The target is a subtilisin inhibitor domain-containing protein from Streptosporangiales.

Target sequence: MSFVLTAARRLAALGLCAAATLAGPFATLPAHAAAGADLYITVTPRDGGAYSMHLTCDPDGGLHPYPGAACDALRSVDGYLRDLEVDPGPCPMIWDPVEVEAQGHWYGRPESYYEEFPNRCVLERELGPVAG

Starting binder sequence: QQELYEKPIEKDENGIYAFDIRTKDGKAYVLGFAKTKKLAEKILEELRKNYLNIETLRRIAKKFGMEVKERNKKRSTILTLKKEDGVLKATIYR

Folding the sequences together gives this model.
């Protein structure tokens, strides 16, 4: 299902001098623009307990626990989830598989992502805050 | 040639045998899982005796009858080698 995100944008911080009280239309009106990016991310462990998140970037938000950190990670790779390597390193030798799916748009570019991870640690090293 | 770090094969509570092997220079890391100790040992032996790179992982997939999924990232390739009784996830940096 397609979705449309509307984001309110606040114009510059106010200074309290005579010039700061300018009431021009653009200085006082909230700007409503779709987020620059939007992603629906679903994490599915083998034993149930799947969860989904909606991440927006620019402005950073949505129904995501760490939208700022997640968007920063994605910005570092131009929104290509497949390129994420947030914190590479070793992981425990535990077989506890988990799947990640993501779909949406990154500044107009469609994104589709799917990956299977042997455990949560491997997922977190690669995706970091993006996976919640 | 390639200096390696590895952990002994460990069996988890579900009977899955696991191992990891990585190069000291950080250019290759392989995390492996197998339903039998024999399979884990055979795969790990093959990893030890070869230079750990993309071609080696492809040869291991062919030797053990594993399907391969490769994801090319800017600085690395991630290979997932999978069959019913074994999975490897490898990161190979360029």
């Amino acid at each position: 299902m397609s979705f449309v995100l509307t984001a309110a944008r606040r114009l510059a911080a106010l200074g309290l001098c005579a010039a700061a009280t300018l009431a021009g239309p653009f200085a006082t009106l909230p700007a409503h623009a779709a987020a620059g990016a939007d992603l629906y991310i679903t994490v599915t462990p083998r034993d149930g307990g799947a969860y989904s998140m909606h991440l927006t970037c620019d402005p950073d938000g949505g129904l995501h626990p760490y939208p700022g950190a997640a968007c920063d990670a994605l910005r570092s790779v131009d929104g290509y989830l497949r390129d994420l390597e947030v914190d590479p390193g070793p992981c425990p030798m535990i077989w506890d598989p988990v799947e990640v799916e993501a779909q949406g748009h990154w500044y107009g570019r469609p994104e589709s992502y799917y990956e299977e991870f042997p455990n949560r640690c491997v997922l977190e090293r690669e995706l970091g805050p993006v996976a919640g | 040639q390639q200096e390696l770090y590895e952990k002994p094969i460990e069996k988890d509570e579900n009977g899955i045998y696991a191992f990891d092997i990585r190069t000291k220079d950080g250019k290759a890391y392989v995390l492996g899982f197998a339903k039998t100790k024999k399979l884990a040992e055979k795969i790990l032996e093959e990893l030890r005796k070869n230079y750990l790179n993309i071609e080696t992982l492809r040869r291991i997939a062919k030797k053990f009858g594993m399907e391969v999924k490769e994801r090319n990232k800017k600085r690395s390739t991630i290979l997932t080698l999978k069959k019913e009784d074994g999975v490897l996830k490898a990161t190979i940096y360029r």

All structures and binding effects described here came from computation, and none was measured in an experiment.

The first candidate carried A18Y, in the binder's third strand, and was predicted to weaken binding greatly. The original alanine packed against target M93 with only a methyl group. With tyrosine there, the complex could not be modelled reliably, so no new contacts could be assigned. The aromatic ring was probably too large for the space beside the methionine. The starting design remained the running best.

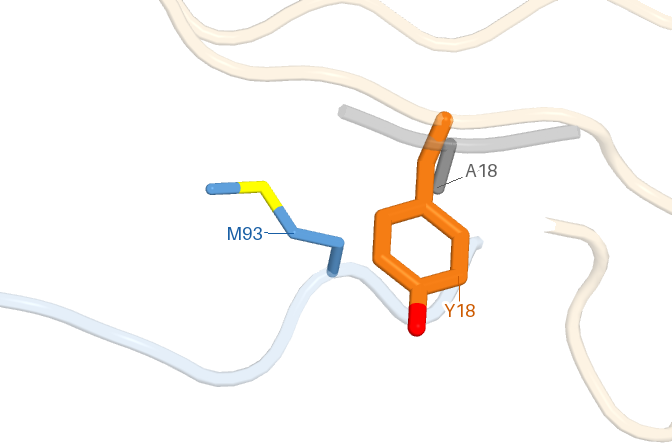
A18Y is shown beside target M93, with the old side chain in gray, the new one in orange and the target in blue. Dashes in these pictures mark polar contacts in a single prediction; the text follows the consensus of the predictions, so the two can differ.

S76R, in the sixth strand, was predicted to weaken binding and was set aside. The serine had made a hydrogen bond to target E85. Although arginine complements glutamate in charge, this candidate had no dependable binding geometry. A short hydroxyl group may have met E85 at a distance that a long side chain could not easily match.

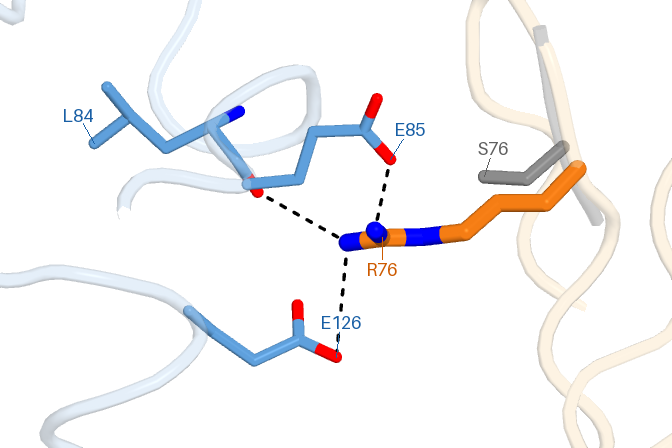
S76R is shown with target L84, E85 and E126.

Next came F33I, in the fourth strand, for which the prediction was much weaker binding. The phenylalanine lay against target M93, I94, W95 and P118, a nonpolar patch formed by loops. Isoleucine is also hydrophobic, but it is smaller and branches near the backbone. Its placement was uncertain, and it probably could not cover the patch as a flat ring did.

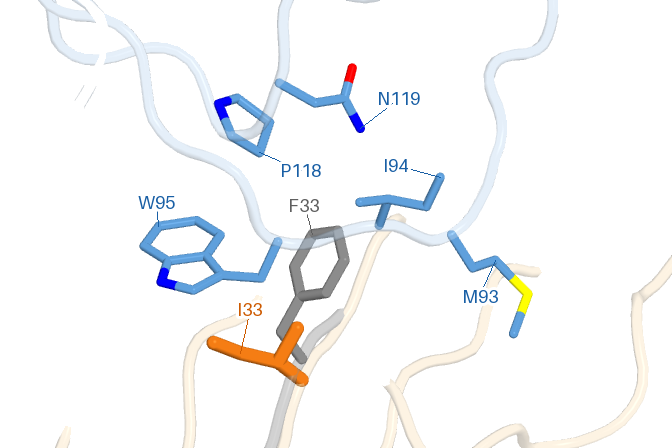
F33I is shown among target M93, I94, W95, P118 and N119.

L31G in the fourth strand and K73R in a loop were together predicted to weaken binding sharply. Binder L31 had rested on target M93. Binder K73 had hydrogen-bonded to the backbone of target R82 and L84, packed against D83 and E85, and formed a salt bridge with E126. Glycine removes a nonpolar side chain, while arginine keeps the charge but alters the hydrogen-bond geometry. Either could have been costly, and the candidate gave no trustworthy structure to consult.

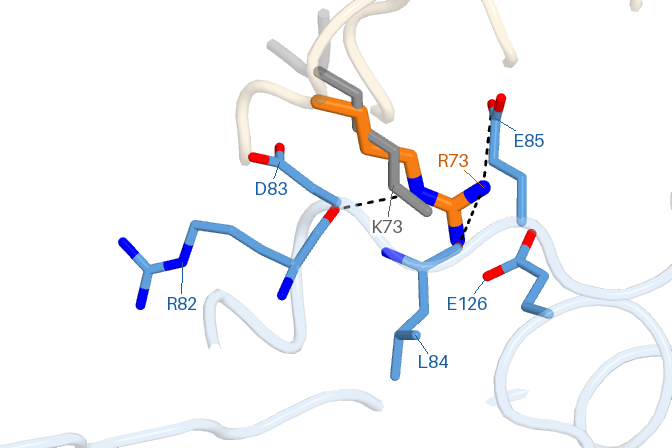
K73R is shown with target R82, D83, L84, E85 and E126.

The edit S76E was predicted to weaken binding severely. It replaced the hydroxyl that bonded to target E85 with a carboxylate, and the bound arrangement became uncertain. Repulsion between the glutamates was a plausible contributor. Since arginine had also fared poorly, however, the position seemed to depend on serine's size and bonding geometry as well.

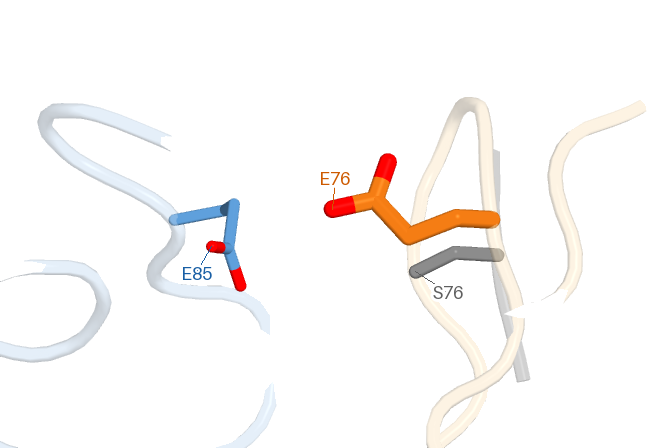
S76E is shown next to target E85.

D12N, in the second strand, was predicted to strengthen binding greatly. The aspartate had only grazed target W95, whereas the asparagine formed hydrogen bonds to the backbone of target M93 and W95. The two side chains are nearly the same size, but an amide can both donate and accept hydrogen bonds, while a carboxylate only accepts them. That difference likely let asparagine pair with the exposed backbone of the target loop. This candidate became the running best.

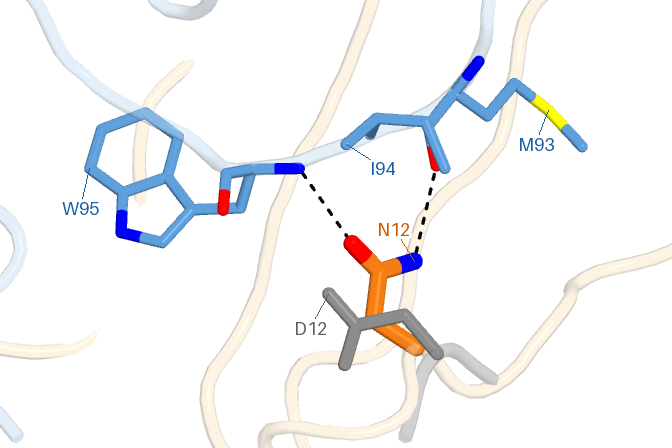
D12N is shown alongside target M93, I94 and W95.

On that background, E10N in the second strand was combined with Y29M in the fourth, and predicted binding weakened greatly. Binder E10 had packed against target M93, while Y29 had lain against target P90 and hydrogen-bonded to the backbone of C91. Asparagine has less reach than glutamate, and methionine lacks both the ring and the hydroxyl of tyrosine. No reliable complex emerged, and the loss could not be assigned to either edit alone.

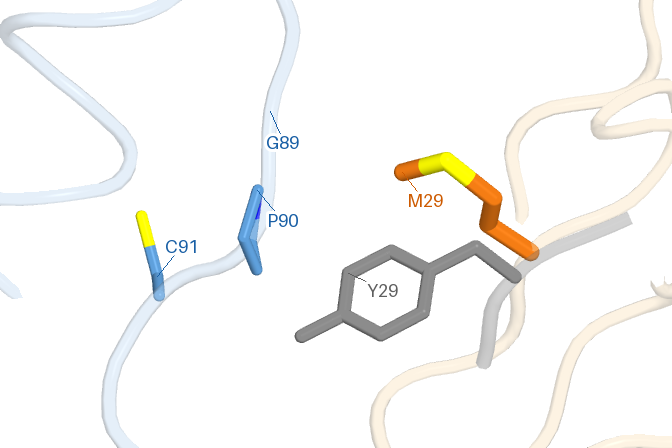
Y29M is shown with target G89, P90 and C91.

T56S, in the binder's second helix, was predicted to strengthen binding. The edit removed a methyl group and kept the hydroxyl. Neither residue made a lasting contact with the target, so the contacts did not explain the gain. T56S joined D12N in the running best.

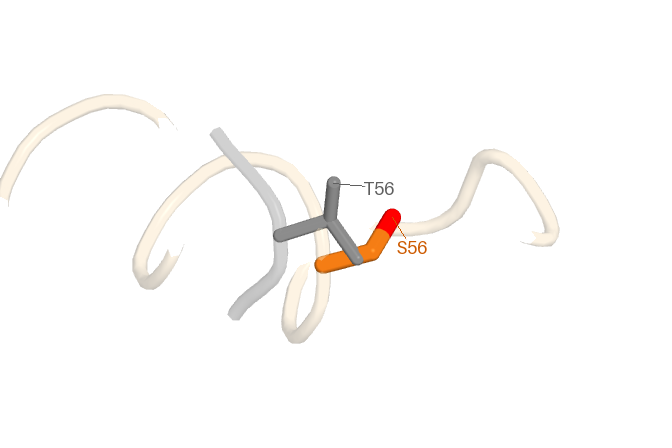
T56S is shown with no target residue near enough to be drawn.

With A18T, binding was predicted to weaken substantially. Threonine is much smaller than the tyrosine tried earlier, yet this candidate also could not be placed on the target with confidence. Where alanine had touched target M93, it added a branch and a polar group. The result suggested that even a modest increase in bulk was hard to accommodate.

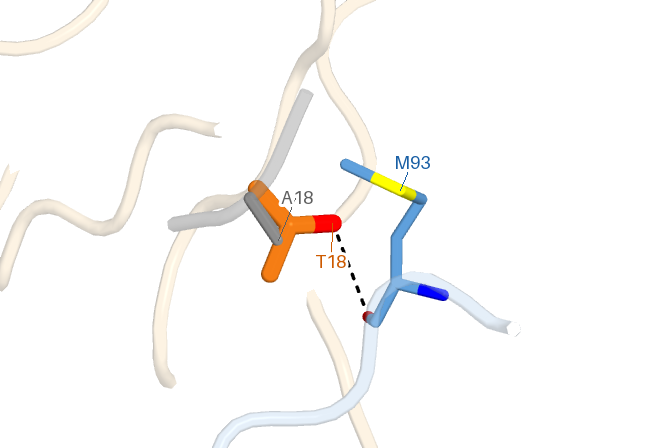
A18T is shown beside target M93.

The candidate bearing D20I, in the third strand, was predicted to bind far more weakly. Despite its charge, the aspartate had packed against target M93. Isoleucine might seem a more natural neighbour for methionine, but it yielded no well-defined complex. The site may have needed a polar end group, or may have been unable to fit a branch so close to the backbone.

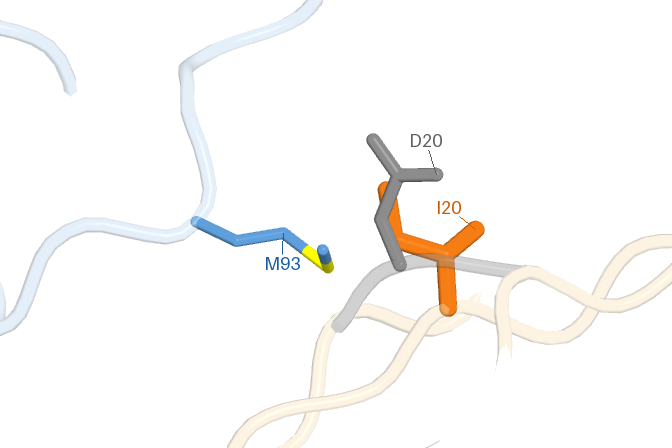
D20I is shown next to target M93.

E67S in the fifth strand and K89V in the seventh were jointly predicted to strengthen binding. Binder position 67 had no persistent target contact before or after. In the running best, K89 had packed against target V122 and formed a salt bridge with E126; the valine instead met target P118, a suitable partner for a compact nonpolar group.

Elsewhere, binder I78 lost its packing against target E126, binder K73 gained packing there, and the backbones of binder K74 and R75 formed hydrogen bonds to target E85. These adjustments may have outweighed the lost salt bridge, although neither edit was tested alone. Both were carried into the running best.

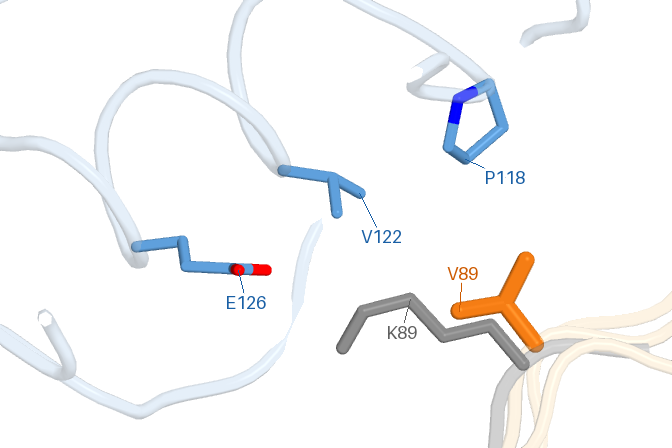
K89V is shown with target P118, V122 and E126.

Pairing L31A with K69N, in the fifth strand, was predicted to weaken binding greatly. The leucine had packed against target M93, and the lysine had formed a salt bridge with target E115. Alanine offers less nonpolar surface and asparagine has no charge, so both interactions may have suffered. The modelled complex was too uncertain to confirm this, and the two effects could not be separated.

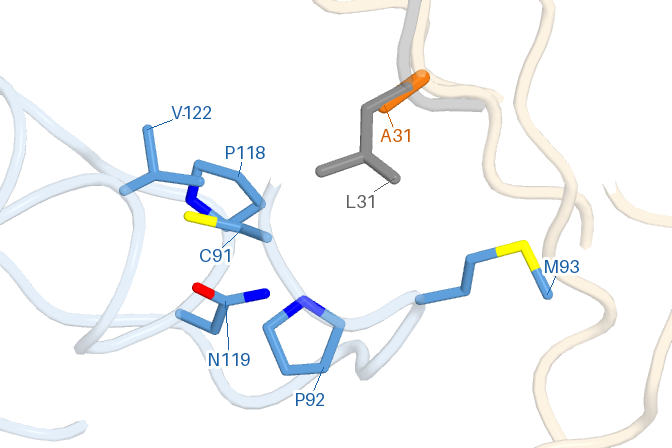
L31A is shown laid onto the earlier design's pose, with target C91, P92, M93, P118, N119 and V122.

D20E together with the loop edit R75K left predicted binding essentially unchanged. Glutamate packed against target M93 as aspartate had. Lysine, like arginine, packed against target E85 and hydrogen-bonded to it through the binder backbone, an interaction that needs no particular side chain. Both edits preserved charge and contacts, which probably explained the tolerance. Neither was carried forward.

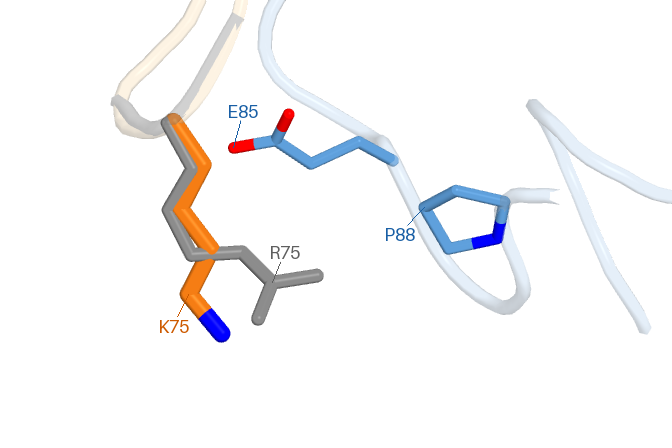
R75K is shown with target E85 and P88.

D20E alone likewise made no appreciable difference to predicted binding. The glutamate retained the contact with target M93, although binder L31 no longer packed against that methionine. Compared with D20I, this suggested that position 20 could accept extra length if it kept an acidic end and stayed unbranched near the backbone. The running best stayed as it was.

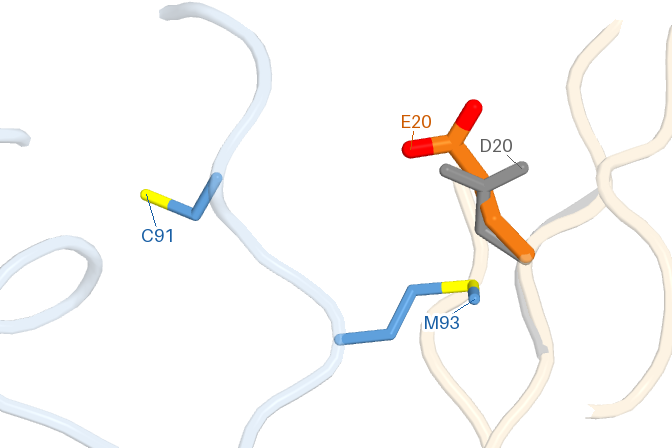
D20E is shown near target C91 and M93.

For A18L, the prediction was a large weakening of binding. Leucine still packed against target M93, and binder I78 regained contact with target E126. However, binder N12 lost its hydrogen bonds to the backbone of target M93 and W95, and binder N14 lost its bond to the W95 backbone. The larger side chain probably held the target loop away from these asparagines. Crowding would also account for the tyrosine and threonine results, and it illustrated how an edit can keep its own contact while disrupting others.

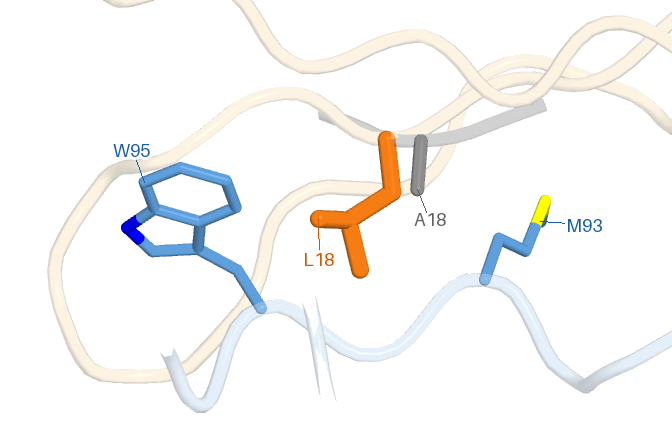
A18L is shown with target M93 and W95.

F33M was predicted to weaken binding greatly. It exchanged the ring that contacted target M93, I94, W95 and P118 for a flexible chain, and no convincing bound structure resulted. Since neither branched isoleucine nor unbranched methionine could stand in, hydrophobicity alone appeared insufficient. The breadth and rigidity of phenylalanine probably mattered.

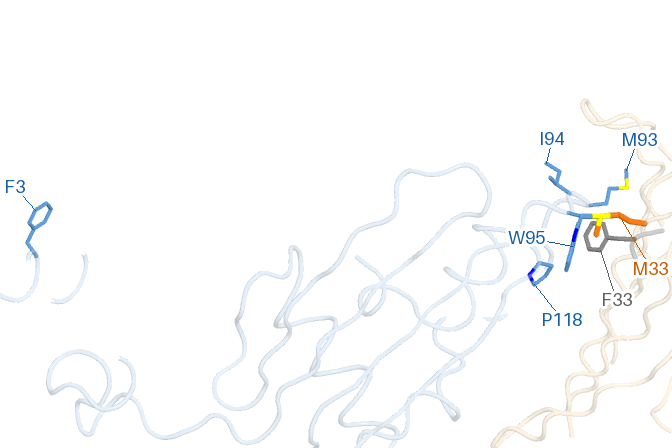
F33M is shown among target F3, M93, I94, W95 and P118.

The best design overall combined D12N, T56S, E67S and K89V, and was predicted to bind much more strongly than the starting design, with a confidently modelled interface.

Final binder sequence: QQELYEKPIEKNENGIYAFDIRTKDGKAYVLGFAKTKKLAEKILEELRKNYLNIESLRRIAKKFGMSVKERNKKRSTILTLKKEDGVLVATIYR

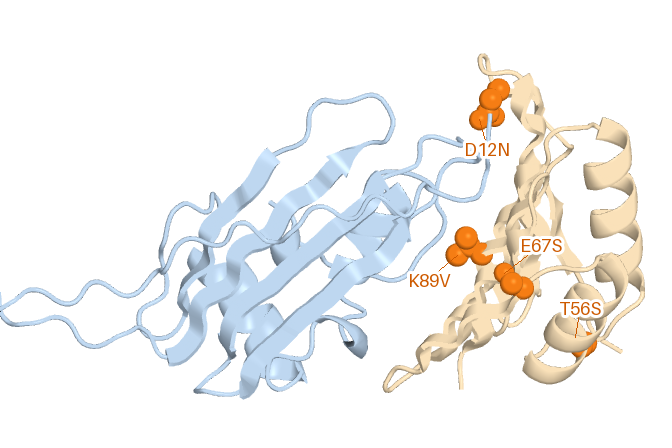
The whole final complex is shown with the target in pale blue, the binder in pale orange and the side chains that differ from the start as orange spheres.

Taken together, the predictions favored a binder that fitted closely around the target loop from P90 to W95. On the binder, this meant an aromatic ring at position 33, a small alanine at 18, an acidic residue at 20 and an asparagine at 12 to bond with the target backbone. Binder E10, Y29 and L31 also lined this loop, though they were changed only in paired edits.

Along the target's acidic surface, the favored design kept binder K69, R71 and K73 for salt bridges with target E115 and E126, and a short serine at 76 facing target E85. Valine at binder position 89, against target P118, was favored in combination with serine at 67, and serine at 56 helped without any steady contact. The predictions argued against added bulk at binder position 18, isoleucine at 20, nonaromatic replacements at 33 and long charged side chains at 76.